A binder for this site on a response regulator from Sphingomonadales had to cover exposed hydrophobic side chains while accommodating the charges beside them. One target helix presented a phenylalanine and two leucines close to acidic and basic residues, and a neighbouring loop offered proline, phenylalanine and open backbone.

Target sequence: MHALIIEDEFLTAQLIEDRLRDLGFTSFSFAEDEDGAVAAARARYPDLITSDVQLASGCGIDAVQRICDENPTPFLYITGTAVMVQERCPRAVIVQKPFGMADLRAAVREVSKTAE

Starting minibinder, 93 residues: SEKELKKRILRKKYKKFKRWYKKFLKWKKSGKYKKMTEEEFFKELKEGHGIPKEAVEEFSKLYKRTGSKEKVLRVIQRGFERFLREVRRRLRQ

Predicted structure:
Amino acid sequence: MHALIIEDEFLTAQLIEDRLRDLGFTSFSFAEDEDGAVAAARARYPDLITSDVQLASGCGIDAVQRICDENPTPFLYITGTAVMVQERCPRAVIVQKPFGMADLRAAVREVSKTAE
Amino acid sequence: SEKELKKRILRKKYKKFKRWYKKFLKWKKSGKYKKMTEEEFFKELKEGHGIPKEAVEEFSKLYKRTGSKEKVLRVIQRGFERFLREVRRRLRQ
């Protein structure tokens, strides 16, 4: 399974990869901004997208929308600003930072079901 | 040009991160962290090595799950190495 991690803080991105490896993901792409995320998805469409909301350049919600408009893909947000996501995307699956493994596992399972 | 300016900024960032990584790696190899309490260990990561607060909070949860400072340091090291490889790749383009 291939995951796209949209996160502009490189240590947080590496931690997310480590947690997703524990969930059985074996391949990863990384992006730090909106344009980079779209390019990474086009290069290899992911089985899962995880995204922060606030990026150094752009917005993770916009990045996910652009990717999913081309190829509907399971996605979730991993963010410290859950309120911003809830207002804009009330049905989005959100993992609040700092997160536990159980929260991440439940979120991944949930989005994998709804993408079927 | 804007492309050349972005490359100069990226090259300076690369040099800074390389020095930061070397300092971190030297400290890790010294083994000084092994005698630290949990509180001392995460304070040193934050204040001594400039690990962002948000990342320290996540690494604290990893430590509580695993009981392993070594696991925490391994993930940090992988992050540095991946970041430096990606920046190096972009500088060659």
């Amino acid at each position: 399974m291939h995951a796209l991690i949209i996160e502009d803080e490189f240590l947080t991105a590496q931690l997310i990869e480590d947690r997703l490896r524990d969930l059985g993901f074996t391949s990863f792409s990384f992006a730090e901004d909106e344009d980079g995320a779209v390019a990474a998805a086009r290069a290899r469409y992911p089985d899962l997208i995880t995204s922060d909301v606030q990026l150094a350049s752009g917005c993770g919600i916009d990045a996910v929308q652009r990717i999913c408009d081309e190829n509907p893909t399971p996605f979730l947000y991993i963010t410290g600003t859950a309120v911003m996501v809830q207002e804009r995307c009330p049905r989005a699956v959100i993992v609040q930072k700092p997160f536990g493994m159980a929260d991440l596992r439940a979120a991944v399972r949930e989005v994998s079901k709804t993408a079927e | 040009s804007e492309k050349e300016l972005k490359k100069r900024i990226l090259r300076k960032k690369y040099k800074k991160f390389k020095r930061w990584y070397k300092k971190f790696l030297k400290w890790k190899k010294s083994g000084k962290y092994k005698k630290m309490t949990e509180e001392e260990f995460f304070k040193e990561l934050k204040e001594g090595h400039g690990i962002p607060k948000e990342a320290v909070e996540e690494f604290s949860k990893l430590y509580k799950r695993t009981g392993s400072k070594e696991k925490v340091l391994r993930v940090i090291q992988r992050g540095f190495e991946r970041f430096l490889r990606e920046v190096r790749r972009r500088l060659r383009q």

Each variant was made from the best design so far, the incumbent, and compared with it. All structures were computed and all outcomes inferred from those predictions; nothing was measured.

## Variant 1: F59W, L62E, F83I

In the starting binder, Phe59 lay against target Leu11 and Leu15, Leu62 against Leu15, and Phe83 against Phe10. Together, the mutations seemed to hurt predicted binding. The variant could not be placed reliably on the target, and no single mutation could be blamed.

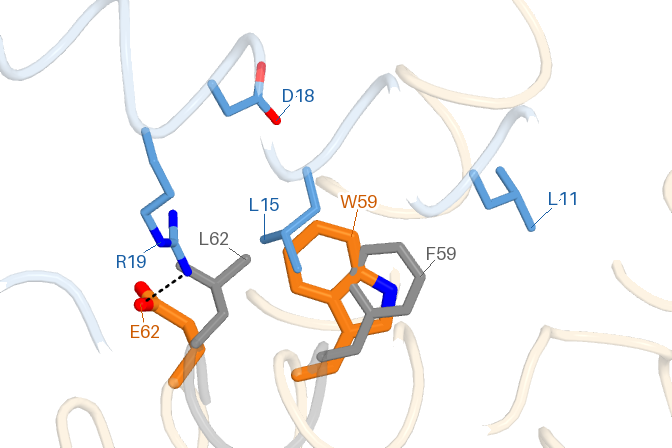
F59W and L62E near target Leu11, Leu15, Asp18 and Arg19, with old side chains gray, new ones orange and target residues blue. These views use one predicted model apiece and draw its polar contacts as dashes; the text goes by what most predictions agree on, which may be fewer bonds.

## Variant 2: V75N

Val75, in binder helix 4, rested on target Gln14, Leu15 and Asp18. With asparagine there, modelled engagement fell below the incumbent's. No dependable pose emerged; a polar amide was probably a poor substitute for valine against the target's leucine.

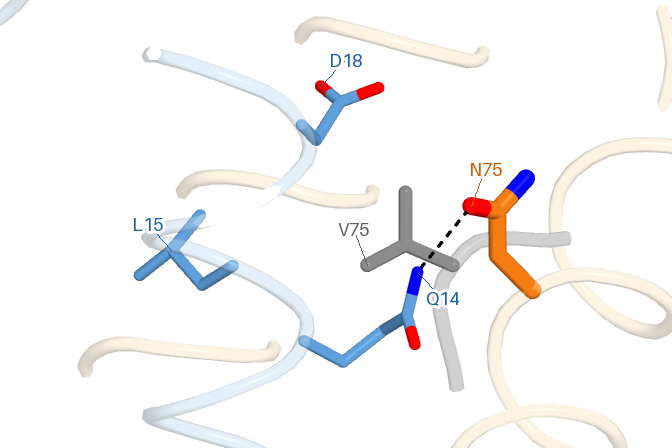
V75N beside target Gln14, Leu15 and Asp18.

## Variant 3: G79A

Gly79, a turn further along binder helix 4, only grazed target Phe10, Leu11 and Gln14. The computed verdict on G79A was that binding worsened. The binder's placement became uncertain, possibly because the close approach of the helices left little room for a methyl group.

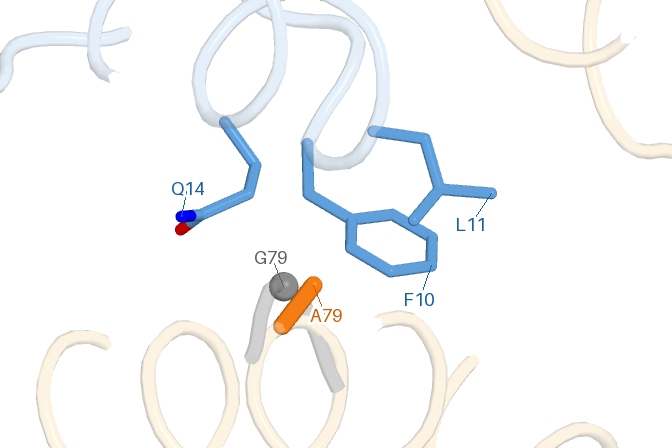
G79A beside target Phe10, Leu11 and Gln14.

## Variant 4: F17P, V75E, R82M

Binder Phe17 touched target Phe10, and Val75 met Gln14, Leu15 and Asp18. Binder Arg82 hydrogen-bonded to Gln14 and the Phe10 backbone and leaned on target Phe30. According to the model, the combination decreased binding, leaving no trustworthy pose. Proline in a helix, a carboxylate near Asp18 and lost hydrogen bonds were all plausible causes.

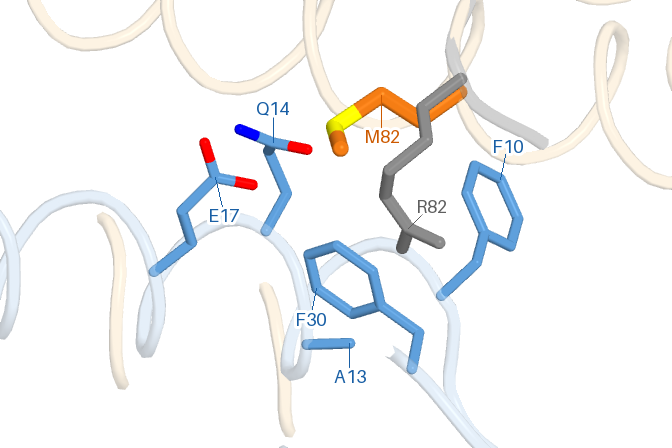
R82M, with the variant laid onto the earlier design's pose, near target Phe10, Gln14 and Phe30.

## Variant 5: E58N

Glu58, in binder helix 3, contacted target Leu15, Pro98 and Phe99 and hydrogen-bonded to the Phe99 backbone. E58N appeared to help predicted binding greatly, and the variant became the incumbent.

Asn58 kept the same contacts. Elsewhere, binder Lys61 lost its hydrogen bond to the Pro98 backbone, and binder Arg65 came near target Arg105, so the contacts did not explain the gain. A shorter, neutral side chain may have made the backbone bond without the cost of partly burying a charge.

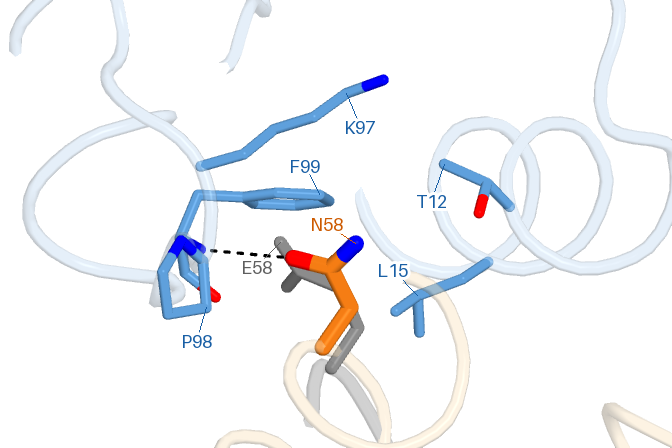
E58N beside target Leu15, Pro98 and Phe99.

## Variant 6: G79A

G79A was tried on the binder carrying Asn58, where Gly79 again only brushed target Phe10, Leu11 and Gln14. Predicted engagement dropped far below the incumbent's.

Ala79 pressed on all three residues, and binder Ala55 and Ile76 reached Leu11, but binder Leu62 lost Leu15 and Val75 lost Asp18. The methyl group probably shifted how the helices sat, so new contacts did not mean a better fit.

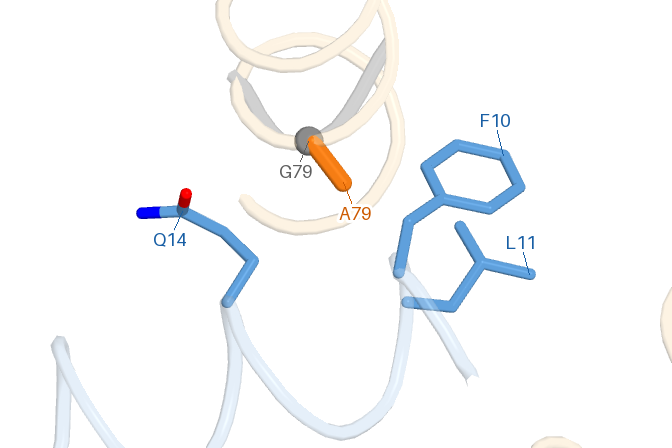
G79A against target Phe10, Leu11 and Gln14.

## Variant 7: F17I, F59V, R65L

Binder Phe17 covered target Phe10, and Phe59 covered Leu11 and Leu15; binder Arg65 touched target Met101, close to Arg19 and Arg105. The verdict was a sharp worsening of computed binding. No reliable complex was obtained. Shrinking two aromatic residues may have removed needed packing, though the three effects could not be separated.

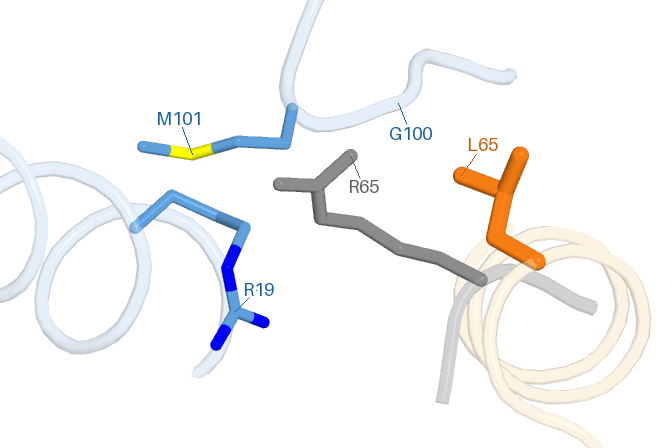
R65L near target Arg19, Gly100 and Met101.

## Variant 8: F83W

Phe83, in binder helix 4, was among the rings surrounding target Phe10. In the model, F83W left binding about the same, and it was not kept. Trp83 still met Phe10, and binder Ile76 picked up target Leu11. The position apparently had room for a larger ring but gained little from it.

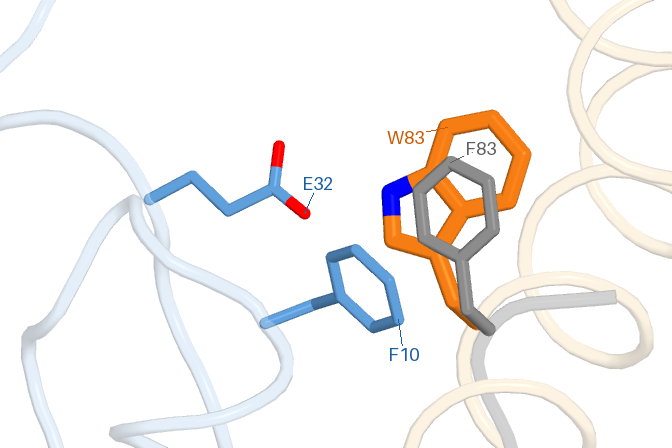
F83W near target Phe10 and Glu32.

## Variant 9: L62V

Leu62, in binder helix 3, sat against target Leu15. Valine seemed to weaken predicted binding.

Val62 touched target Leu15, Arg19 and Phe99. Binder Tyr63 gained contact with Leu15 and a hydrogen bond to Asp18, and Lys61 regained its backbone bond. However, binder Trp20 left target Phe10, and Arg65 moved away from Met101 and Arg105. The shorter, branched side chain may have drawn the binder into a less favorable position.

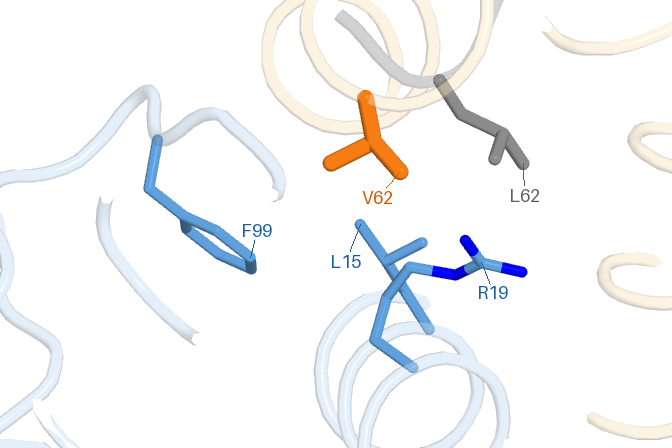
L62V beside target Leu15, Arg19 and Phe99.

## Variant 10: V75I

Binder Val75 lay across target Gln14, Leu15 and Asp18. With isoleucine, modelled engagement was comparable to that of the incumbent, which stayed. Ile75 held the same partners, while binder Lys61, Trp20 and Arg65 changed contacts as they had with L62V. Those shifts alone therefore seemed insufficient to explain that variant's decline, and position 75 appeared to accept either branched hydrophobic residue.

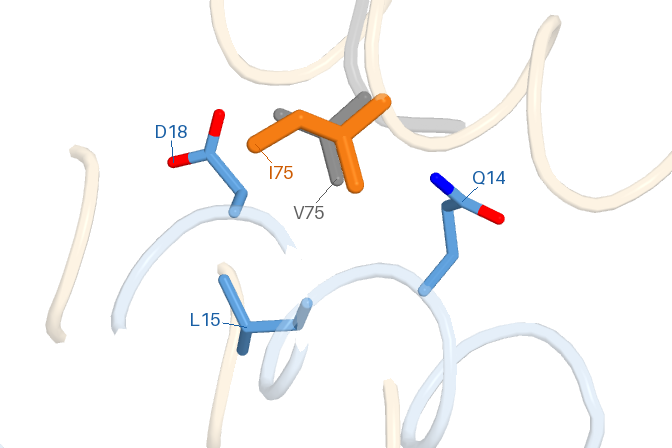
V75I beside target Gln14, Leu15 and Asp18.

## Variant 11: N58Q, R78T, R82H

Binder Asn58 touched target Leu15, Pro98 and Phe99 and bonded to the Phe99 backbone. Binder Arg78 rested on Gln14, while Arg82 bonded to Gln14 and the Phe10 backbone and touched Phe30. The computed verdict was much worse binding, with no credible pose. Glutamine's extra length or the shorter reach of the helix 4 replacements could each have contributed.

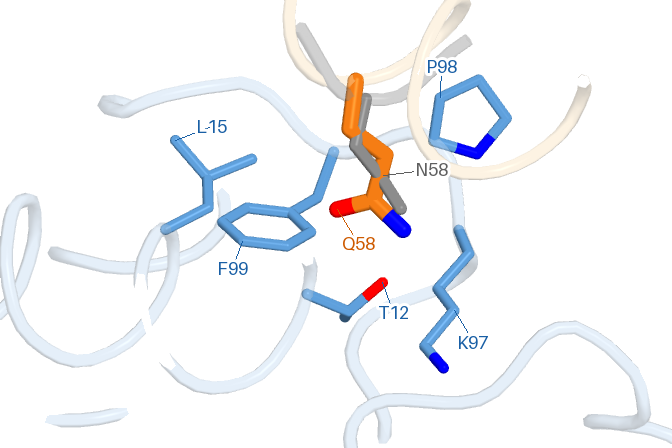
N58Q near target Leu15, Pro98 and Phe99.

## Variant 12: F59I

Phe59, in binder helix 3, spanned target Leu11 and Leu15. According to the model, F59I decreased binding severely. The binder no longer docked convincingly. Because isoleucine is also hydrophobic, the result suggested that the size and flat shape of the phenyl ring mattered.

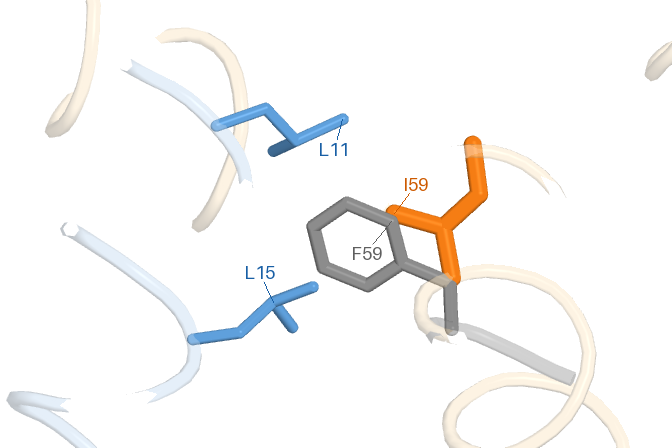
F59I beside target Leu11 and Leu15.

## Variant 13: W20K, F80Y, R90L

Binder Trp20, in helix 1, and Phe80, in helix 4, both touched target Phe10. Binder Arg90, paired with target Glu32 at the start, had no persistent partner in the incumbent. The mutations seemed to help predicted binding, and all three were carried forward.

Tyr80 stayed against Phe10, whereas neither Lys20 nor Leu90 consistently reached the target. These contacts did not explain the improvement or single out a mutation, although Trp20 appeared dispensable in this combination.

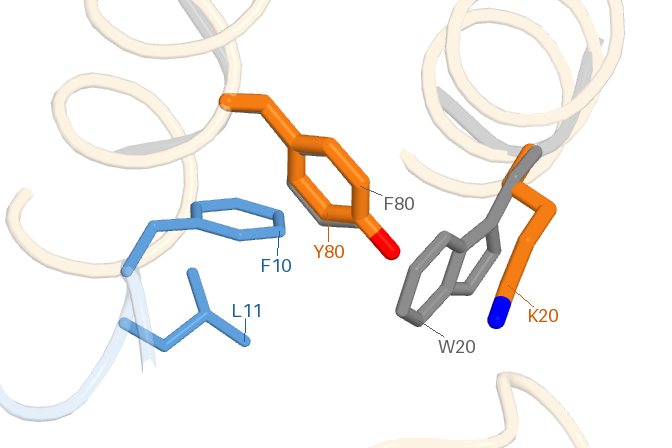
F80Y and W20K with target Phe10 and Leu11.

## Variant 14: L62K

In the new incumbent, binder Leu62 contacted target Leu15 and Arg19. Lysine reduced predicted engagement. Lys62 kept both contacts and formed a salt bridge with target Asp18, but sat near the positive Arg19, while binder Lys71 lost its own Asp18 bridge and its proximity to Arg19. One lysine had in effect replaced another, probably at the cost of leucine's better hydrophobic fit.

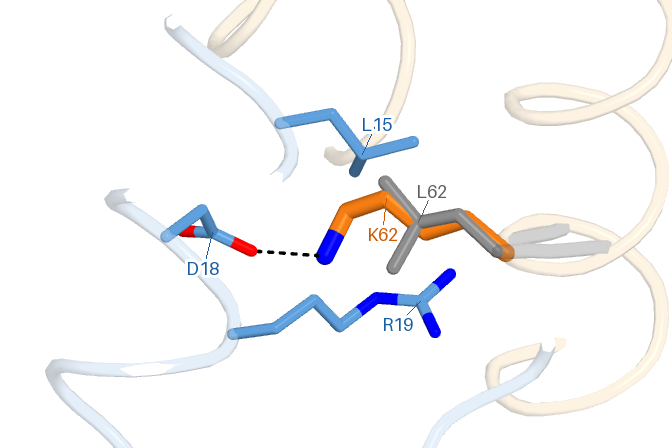
L62K beside target Leu15, Asp18 and Arg19.

## Variant 15: R65D

Arg65, in binder helix 3, touched target Met101 and held a positive charge near target Arg19 and Arg105. The verdict on R65D was improved computed binding, making this variant the incumbent.

Asp65 formed a salt bridge with Arg19 and a hydrogen bond to the Met101 backbone, and binder Lys71 no longer sat near Arg19. Relief of charge repulsion was a likely reason, perhaps aided by the new bonds.

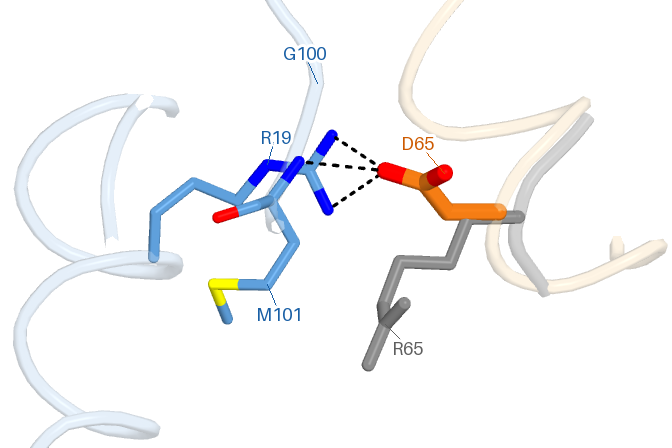
R65D beside target Arg19, Gly100 and Met101.

## Variant 16: P52R

Pro52, in a binder loop, lay against target Glu9. The model indicated that P52R left binding essentially unaffected, and proline was retained. Arg52 touched Glu9 without forming a salt bridge, and binder Asn58 regained contact with target Leu15. Simply placing opposite charges together apparently offered little here.

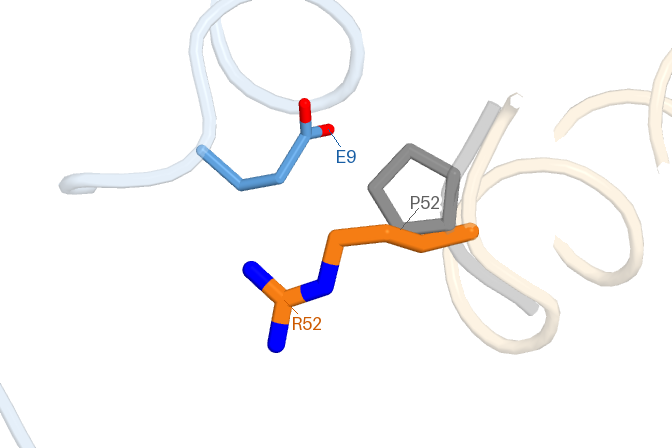
P52R beside target Glu9.

## Variant 17: D65W

Binder Asp65 paired with target Arg19 and bonded to the Met101 backbone. D65W seemed to matter little for predicted binding, so aspartate stayed.

Trp65 gave up both bonds and lay against Met101, and binder Lys71 was again near Arg19. Packing may have compensated for the lost bonds, or the earlier gain may have come mainly from removing arginine.

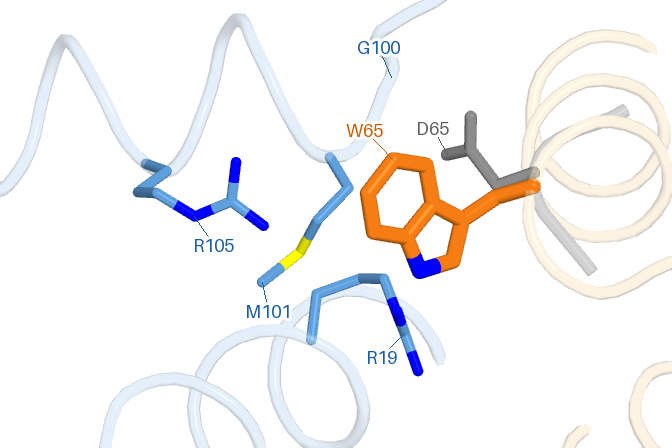
D65W near target Arg19, Met101 and Arg105.

## The best design

Variant 15 was best overall, carrying W20K, E58N, R65D, F80Y and R90L. Its predicted binding was far better than the starting design's, and its interface was modelled with confidence.

Final sequence: SEKELKKRILRKKYKKFKRKYKKFLKWKKSGKYKKMTEEEFFKELKEGHGIPKEAVENFSKLYKDTGSKEKVLRVIQRGYERFLREVRRLLRQ

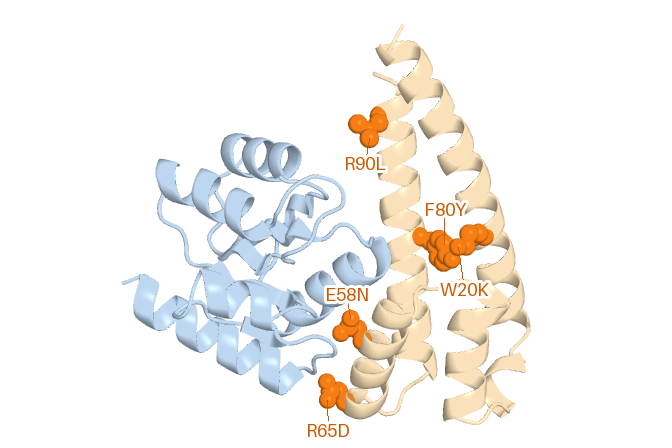
The whole final complex, with the target pale blue, the binder pale orange and side chains that differ from the start as orange spheres.

## What the target wanted from a binder

The predictions favored close hydrophobic cover of the target helix. Binder Phe17, Tyr80 and Phe83 surrounded target Phe10, with tryptophan tolerated at 83. Binder Ile51, Phe59, Leu62 and Val75 covered target Leu11 and Leu15. Among the residues tried, phenylalanine suited 59, leucine 62, valine or isoleucine 75, and glycine 79.

Around that core, the models favored a short, neutral amide at binder position 58, bonded to the target's Phe99 backbone, and aspartate or tryptophan over arginine at 65. Binder Arg82 supplied hydrogen bonds to target Phe10 and Gln14, and binder Glu54 and Lys71 paired with target Lys97 and Asp18 respectively, although none of these three was tested alone.

The predictions argued against even a methyl group at binder position 79, asparagine at 75, isoleucine in place of the ring at 59, valine or lysine at 62, glutamate at 58, and a positive charge at 65 facing the target's arginines.